# Fitting an antibody to a Corynebacterium Cys-tRNA deacylase

The site on Corynebacterium Cys-tRNA(Pro)/Cys-tRNA(Cys) deacylase posed a problem of mixed chemistry. Its helices and loops presented aromatic and aliphatic surfaces among acidic and basic side chains, so a binder had to cover the greasy patches without burying unpaired charges. The binder was an antibody Fv, numbered here sequentially along each chain. All complexes were modeled, and every binding outcome is a prediction drawn from them, with nothing measured.

Target sequence: MKKIPKTNAMRKLDKLKLDYSTSSYDAKDGVDALHVANSLGVPSKKIFKTIVLEGPHKQHFVAVLSADHELALKKVAAHFGVKNVQLFPWRELKALTGYIRGGCSPIGMKRQFPTVIDDVAKNQDTIYVSAGEIGTQIVLAPETLAHAVSADFAEIRRKKSP

Starting design: VH: EVQLVESGGGLVQPDGSLRLSCAVSGYSLSNYSKWNWIRQAPGKGLEWVASVDNNGRTTYNPSVKGRITISRDDSKNTFYLQMNSLRAEDTAVYYCARTNYSNGYRVLGVWGQGTLVTVSS VL: DIQLTQSPSSLSASVGDRVTITCRASQSLDIVFYNQLNWYQQKPGKAPKLLIYAASSLQSGVPSRFSGSGSGTDFTLTISSLQPEDFATYYCQQVSVFSVTFGQGTKVEIK

This is the structural model for those sequences.
Amino acid sequence: MKKIPKTNAMRKLDKLKLDYSTSSYDAKDGVDALHVANSLGVPSKKIFKTIVLEGPHKQHFVAVLSADHELALKKVAAHFGVKNVQLFPWRELKALTGYIRGGCSPIGMKRQFPTVIDDVAKNQDTIYVSAGEIGTQIVLAPETLAHAVSADFAEIRRKKSP
Amino acid sequence: EVQLVESGGGLVQPDGSLRLSCAVSGYSLSNYSKWNWIRQAPGKGLEWVASVDNNGRTTYNPSVKGRITISRDDSKNTFYLQMNSLRAEDTAVYYCARTNYSNGYRVLGVWGQGTLVTVSS
Amino acid sequence: DIQLTQSPSSLSASVGDRVTITCRASQSLDIVFYNQLNWYQQKPGKAPKLLIYAASSLQSGVPSRFSGSGSGTDFTLTISSLQPEDFATYYCQQVSVFSVTFGQGTKVEIK
Repeated sequence: MKKIPKTNAMRKLDKLKLDYSTSSYDAKDGVDALHVANSLGVPSKKIFKTIVLEGPHKQHFVAVLSADHELALKKVAAHFGVKNVQLFPWRELKALTGYIRGGCSPIGMKRQFPTVIDDVAKNQDTIYVSAGEIGTQIVLAPETLAHAVSADFAEIRRKKSP
Repeated sequence: EVQLVESGGGLVQPDGSLRLSCAVSGYSLSNYSKWNWIRQAPGKGLEWVASVDNNGRTTYNPSVKGRITISRDDSKNTFYLQMNSLRAEDTAVYYCARTNYSNGYRVLGVWGQGTLVTVSS
Repeated sequence: DIQLTQSPSSLSASVGDRVTITCRASQSLDIVFYNQLNWYQQKPGKAPKLLIYAASSLQSGVPSRFSGSGSGTDFTLTISSLQPEDFATYYCQQVSVFSVTFGQGTKVEIK
């Protein structure tokens, strides 16, 4: 097996001496969460996307959410004790985080931002998040991710209509 | 507003057991953050004991793990500290406190008034 | 894991004095996420009260004579002009996902 080059996310996990593994997928047909799930042969509920948000006074926040759910912006704002948040523009993502769209890891950004993980993650023994480059996922326990990015778990997903 | 009220303190013999309660009003345990026990021995500083989050996950100060258990009862909106095999060094005022966020940062924003536990023969 | 050491352990000061208290972390708080170092005031027989969060942010309702600064391992609480109600014990505190740590405290007494 060829040695996978370490990303900033992997280096941070190594520095913290936290357990993880990696999994690679073919990005030719897309980088969206459903393609990633299908390419890796895992349930989409294990694939977690990283969403960068902007709050009052140019504050930034990170939400980690299962591919199966949509983000509830008001719940994120309530969690962090701010009045509101909005999606951060993808065109500015690299300048802020060091990552590009489709390769944004919650781990190892240029600066650390307050981070919250949707609490359904705790139903999984392991979850998948971007390793910080397209085509590579980090596989780790939800509690390990929470440690690595100093995040709590909270309900941040939108309710599904009956 | 959120209020925390401790109860269950008192005099206990060494090697005995005691259960402290923290009644929470103004918020539901199931909807929110982390709930903590912090103690302060006479004339000493503050020492964190244990925490439980809104999903029931517990964390402990290594110095107390194995003897002390934090738990919660959402139907009573109350969390507990079960202390077994009590020792003289466990004599302290025990506070309950809520971890919440202020502008994205964790704080211990709400505290109870404390309950005294005395371990003596 | 992280230990917090305050200096001094106690001090005597007069009303109107400028008071500075330091808190040193055994390792950089930058590694854990962002400088989540808080300051609390405790008066005898009372629960602690939050003064400063995130090293330098003033809690609502706290007088502006209180300020905090620092990053990494070295943090400072300053009272610019000590008032009679400020004679108390002050604690720095770090919080993470897994633990809560307090400094040993600094008692500020009337001279």

## Round 1: CDR-H3 and CDR-L1

Heavy-chain Ser102Leu and light-chain Phe33Gly together improved predicted binding over the start and became the running best. Leu102, like the serine, only grazed target Phe80. Phe33 had rested against target Phe113, Pro114 and Ser150, whereas glycine made no lasting contact. These contacts did not explain the gain, and neither swap was tested alone.

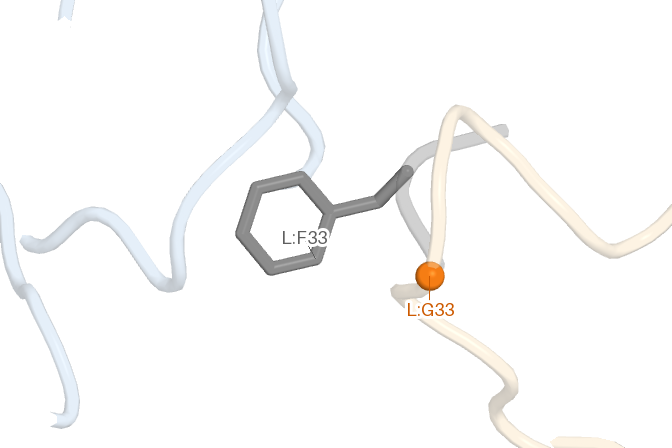
Light-chain Phe33Gly, with the old side chain gray and the new residue orange; target residues, blue in the close-ups, are too distant to appear here. Dashes in these pictures mark polar contacts in a single prediction; some don't hold up in repeat predictions, and the text doesn't count them.

## Round 2: CDR-H3 and CDR-L1

Heavy-chain Gly104Asp with light-chain Tyr34Phe sharply reduced predicted binding, and the pair was dropped. The variant could not be placed reliably on the target. Previously, Gly104 had hydrogen-bonded backbone to backbone with target Phe80, and Tyr34 had lain against target Pro114. A carboxylate may have been hard to accommodate in so close an approach, though the lost tyrosine hydroxyl could also have mattered.

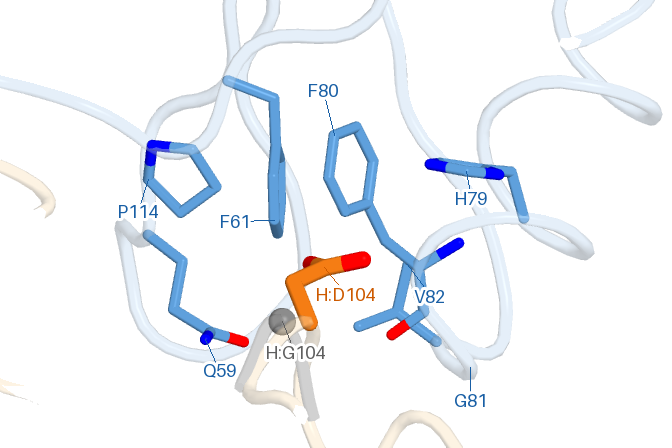
Heavy-chain Gly104Asp, overlaid on the earlier pose near target Gln59, Phe61, Phe80 and Pro114.

## Round 3: CDR-H3

Heavy-chain Tyr101Arg left predicted binding essentially unchanged and was not adopted. Tyrosine had packed against target His79 and Phe80 while hydrogen-bonding to Asp152. Arginine kept the packing and formed a salt bridge to Asp152, suggesting that its long stem and charged tip could fill both roles. The backbone hydrogen bond from heavy-chain Asn103 to target Gln59 disappeared, perhaps offsetting any benefit.

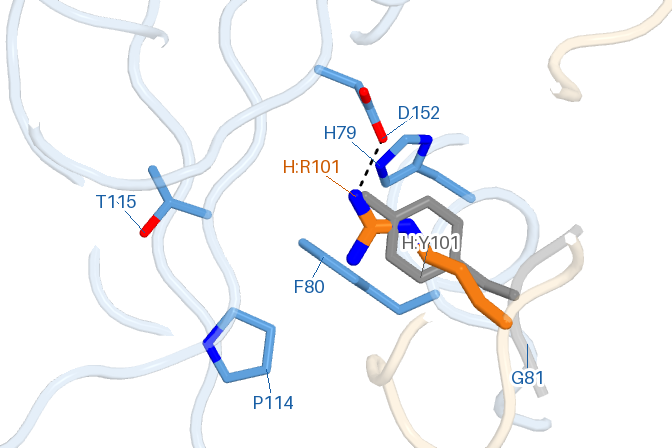
Heavy-chain Tyr101Arg beside target His79, Phe80 and Asp152.

## Round 4: CDR-H1

Heavy-chain Tyr32Phe was predicted to be harmless but brought no gain, so tyrosine stayed. Both rings lay against target His79 and Ala154. The hydroxyl apparently contributed little in this design.

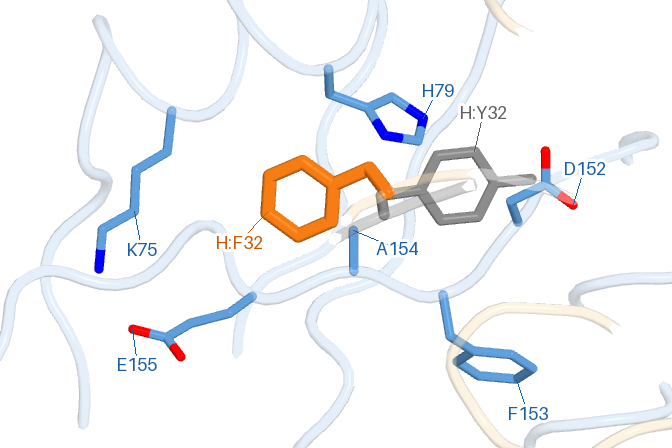
Heavy-chain Tyr32Phe beside target His79 and Ala154.

## Round 5: CDR-H3

Heavy-chain Arg106Tyr was predicted to be very harmful and was discarded. Arginine had hydrogen-bonded to the backbone and side chain of target Ser150 and formed a salt bridge with Asp152. With tyrosine, no dependable pose emerged. A neutral ring probably could not replace a guanidinium group, which supplies both positive charge and hydrogen-bond donors to this loop.

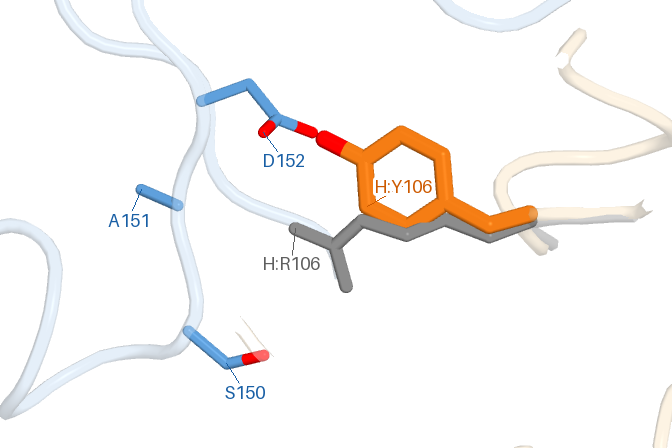
Heavy-chain Arg106Tyr, overlaid on the earlier pose near target Ser150, Ala151 and Asp152.

## Round 6: CDR-H2, CDR-H3 and CDR-L1

With heavy-chain Asn55Ser and Arg106Val plus light-chain Val32Tyr, predicted binding was greatly reduced, and the running best stood. The binding mode again became uncertain. Asn55 had lain against target Lys122, and Val32 had had no regular partner. Given round 5, losing the arginine's bonds to target Ser150 and Asp152 was the likeliest cause, although this combination could not establish it.

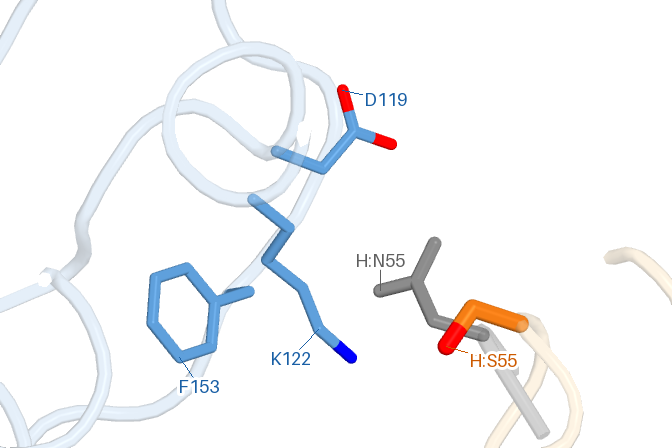
Heavy-chain Asn55Ser, overlaid on the earlier pose near target Asp119, Lys122 and Phe153.

## Round 7: CDR-L1

Light-chain Ile31Leu was predicted to be helpful and joined the running best. Isoleucine had made no persistent contact, while leucine packed against target Leu16 and hydrogen-bonded through its backbone to Lys12. The two side chains are isomers, so shape probably mattered: branching farther from the backbone may have let the loop settle against this helix.

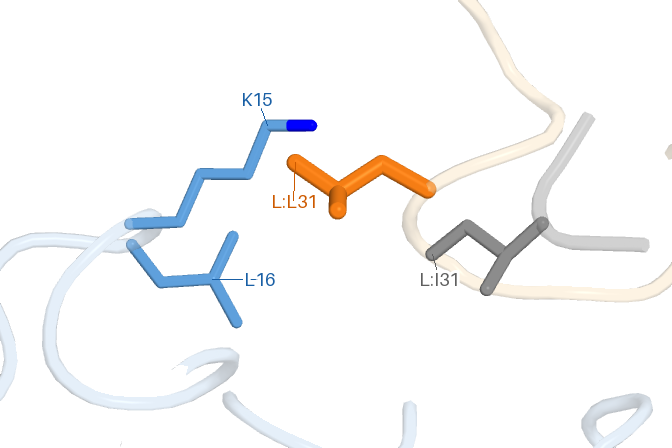
Light-chain Ile31Leu near target Lys15 and Leu16, with the old binder overlaid on the new pose.

## Round 8: CDR-L1

Light-chain Leu31Phe reduced predicted binding, so leucine remained. The contacts with target Lys12 and Leu16 vanished, and light-chain Tyr34 gained packing on target Ser150 without making up the difference. Hydrophobicity alone seemed insufficient, with the rigid ring fitting the helix less well than leucine.

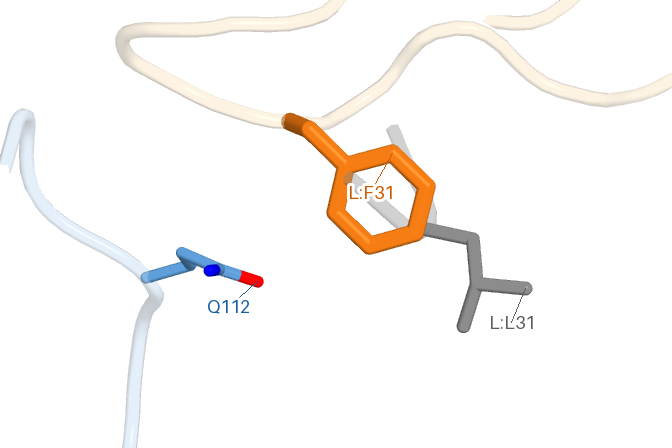
Light-chain Leu31Phe near target Gln112, with the old binder overlaid on the new pose.

## Round 9: CDR-H1 and CDR-L1

Heavy-chain Tyr32Trp with light-chain Leu31Asp was predicted to be harmful and was not kept. Tryptophan retained packing on target His79 and Asp152 and added Ala154, but lacked the hydrogen bond that tyrosine now made to Asp152. Asp31 lost hold of target Lys12 and Leu16, as might be expected of a short, charged replacement for leucine. Heavy-chain Arg106 also gave up its bond to the target Ser150 side chain. Either swap could have contributed.

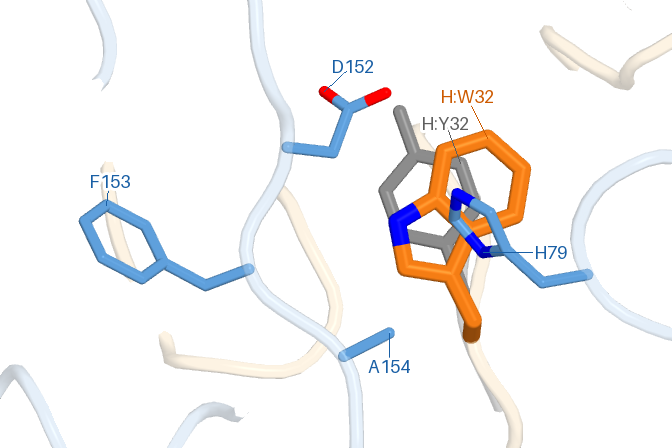
Heavy-chain Tyr32Trp beside target His79, Asp152 and Ala154.

## Round 10: CDR-H2

Predicted binding improved with heavy-chain Asn55Lys, which was carried forward. Asparagine had by now only brushed target Lys122 and Phe153, whereas lysine formed a salt bridge with Asp119, plausibly thanks to its reach and charge. Heavy-chain Arg57 traded its salt bridge with target Glu143 for packing on Lys122. Heavy-chain Tyr32 gained contact with target Ala78 and a hydrogen bond to the Glu155 backbone.

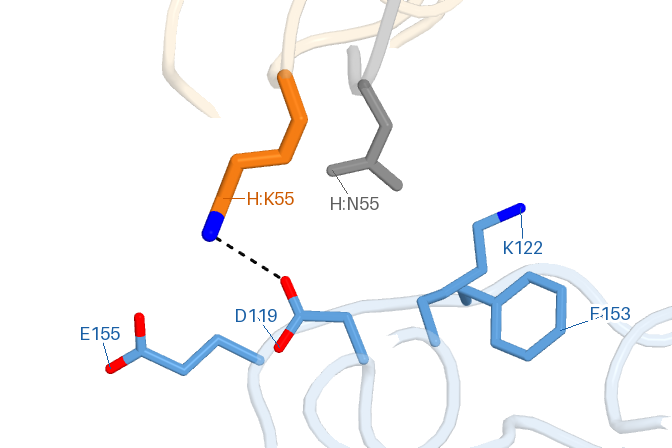
Heavy-chain Asn55Lys among target Asp119, Lys122, Phe153 and Glu155.

## Round 11: CDR-H3

Heavy-chain Tyr101Phe was predicted to be strongly harmful, and tyrosine was retained. The ring still packed on target His79, Phe80 and Asp152, but the hydrogen bond to Asp152 was gone. Heavy-chain Tyr32 and Arg57 also lost packing on target Ala78 and Lys122, respectively. Since arginine had been tolerated here, the position appeared to need a polar partner for the carboxylate more than an aromatic ring.

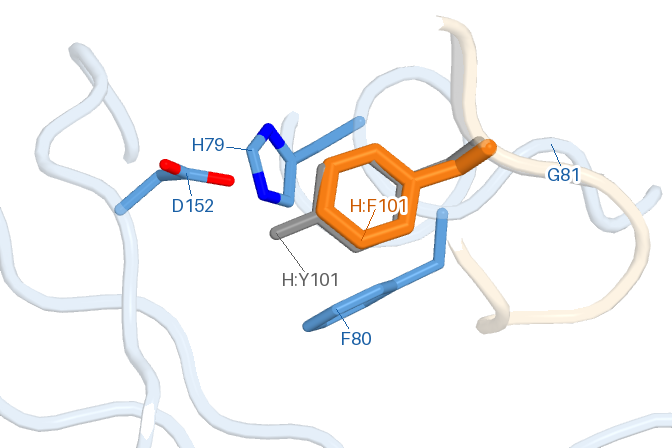
Heavy-chain Tyr101Phe beside target His79, Phe80 and Asp152.

## Round 12: CDR-H1, CDR-H3 and CDR-L3

Combining heavy-chain Tyr32Ala and Gly104Ala with light-chain Phe98Ile greatly reduced predicted binding, and all were set aside. Ala32 scarcely reached target His79 and Ala154 and lost the contacts with Ala78 and Glu155. Ile98 only skimmed target His147, where phenylalanine had packed. Ala104 kept the backbone bond to target Phe80 and added packing on Phe61, Phe80 and Pro114. The lost rings were therefore the more plausible cause, though no swap was isolated.

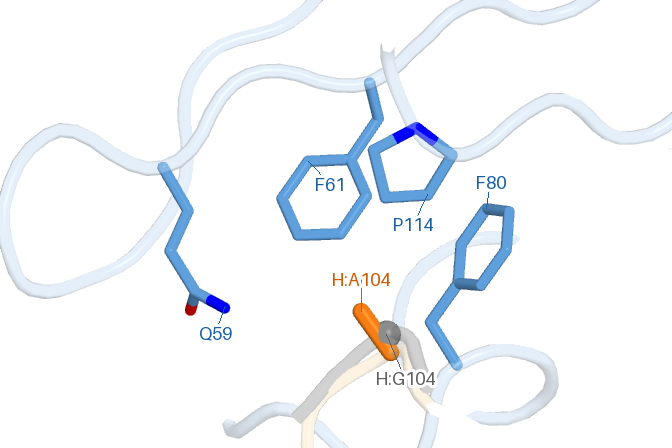
Heavy-chain Gly104Ala among target Gln59, Phe61, Phe80 and Pro114.

## Round 13: CDR-L3

Light-chain Val97Pro improved predicted binding and entered the running best. Proline kept valine's packing on target Ser150 and Ala151, while contact with Ala146 passed to light-chain Phe98. Its ring may have held the loop in a suitable shape. The gain came despite heavy-chain Lys55 now lying near the positive charge of target Arg157.

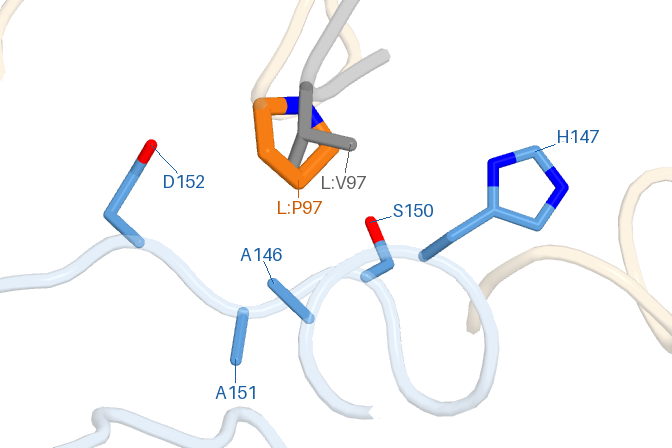
Light-chain Val97Pro beside target Ala146, Ser150 and Ala151.

## Round 14: CDR-H1, CDR-H2 and CDR-L3

Heavy-chain Tyr32Phe and Arg57Tyr, together with light-chain Pro97Val, were predicted to be very harmful and were rejected. Phe32 held only target Ala154, losing Ala78, His79 and the Glu155 backbone bond, so the hydroxyl may have mattered more than in round 4. Arg57 had packed on target Asp119 and Lys122 and formed a salt bridge with Asp119, but tyrosine merely grazed Lys122. Heavy-chain Lys55 also lost a salt bridge it had acquired with target Glu155. Val97 still covered target Ser150 and Ala151 but undid the previous round's swap. Each change could have had a share in the loss.

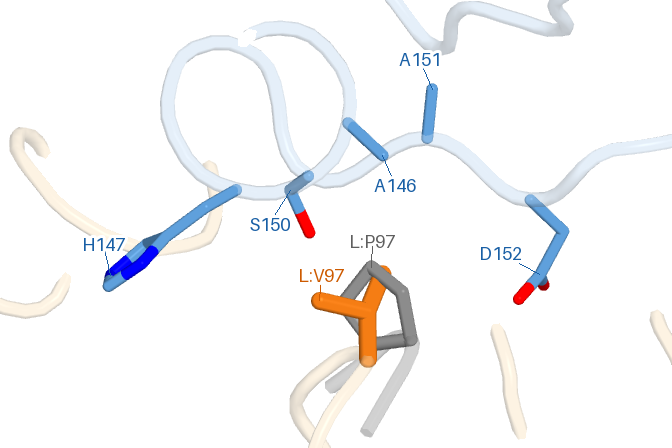
Light-chain Pro97Val beside target Ala146, Ser150 and Ala151.

## Round 15: CDR-H3 and CDR-L1

Heavy-chain Tyr101Arg and Gly109Asp with light-chain Gln36Glu improved predicted binding and became the running best. Arg101 again kept the packing on target His79 and Phe80 and replaced the hydrogen bond to Asp152 with a salt bridge. Asp109, like the glycine, had no stable target contact, and Glu36 came just within reach of target Ser150. Heavy-chain Arg57 gained a hydrogen bond to the target Phe153 backbone, and heavy-chain Asn103 switched from backbone to side chain in bonding to target Gln59. Because Tyr101Arg alone had been neutral in an earlier design, it could not take sole credit. The new acids may have balanced the binder's nearby positive charges.

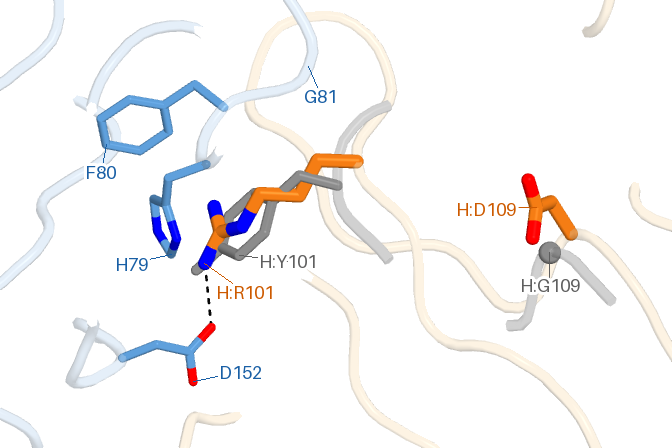
Heavy-chain Tyr101Arg and Gly109Asp, with target His79, Phe80 and Asp152.

## The resulting design

The round 15 design was the overall best, with a confidently modeled interface and much better predicted binding than the start. It carried heavy-chain Asn55Lys, Tyr101Arg, Ser102Leu and Gly109Asp, and light-chain Ile31Leu, Phe33Gly, Gln36Glu and Val97Pro.

Final design: VH: EVQLVESGGGLVQPDGSLRLSCAVSGYSLSNYSKWNWIRQAPGKGLEWVASVDNKGRTTYNPSVKGRITISRDDSKNTFYLQMNSLRAEDTAVYYCARTNRLNGYRVLDVWGQGTLVTVSS VL: DIQLTQSPSSLSASVGDRVTITCRASQSLDLVGYNELNWYQQKPGKAPKLLIYAASSLQSGVPSRFSGSGSGTDFTLTISSLQPEDFATYYCQQVSPFSVTFGQGTKVEIK

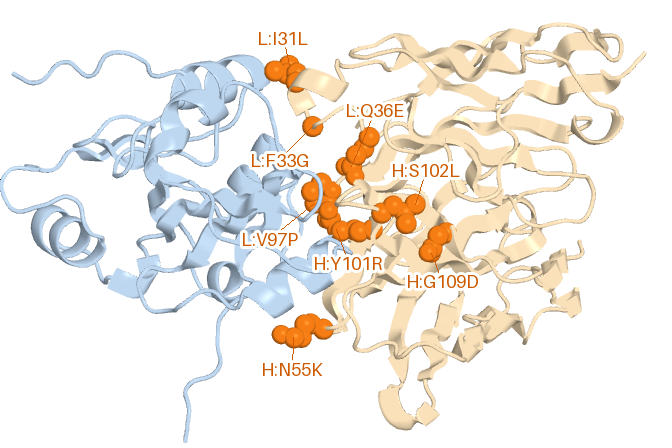
The whole final complex, with the target pale blue, the binder pale orange and side chains that differ from the start as orange spheres.

## What this target wants

The predictions favored positive charge and hydrogen-bond donors around target Asp152, which ended up paired with heavy-chain Lys34, Arg101 and Arg106. Heavy-chain 106 did best as arginine, which also held target Ser150. Heavy-chain 101 accepted tyrosine or arginine, each able to cover target His79 and Phe80 while bonding to Asp152. Heavy-chain Lys55 and Arg57 suited the acidic patch around target Asp119 and Glu155.

Around these charges, the models favored shape-matched packing: light-chain Leu31 on the target Leu16 helix and light-chain Pro97 on target Ser150 and Ala151. With support only from combined swaps, they also favored heavy-chain Tyr32 against target His79, light-chain Tyr34 on target Pro114, light-chain Phe98 on target His147, and a small heavy-chain 104 backbone-bonded to target Phe80.

The predictions argued most directly against tyrosine at heavy-chain 106 and phenylalanine at heavy-chain 101 or light-chain 31. More tentatively, they argued against acids at heavy-chain 104 or light-chain 31, and against removing the charge at heavy-chain 57 or the rings at heavy-chain 32 and light-chain 98.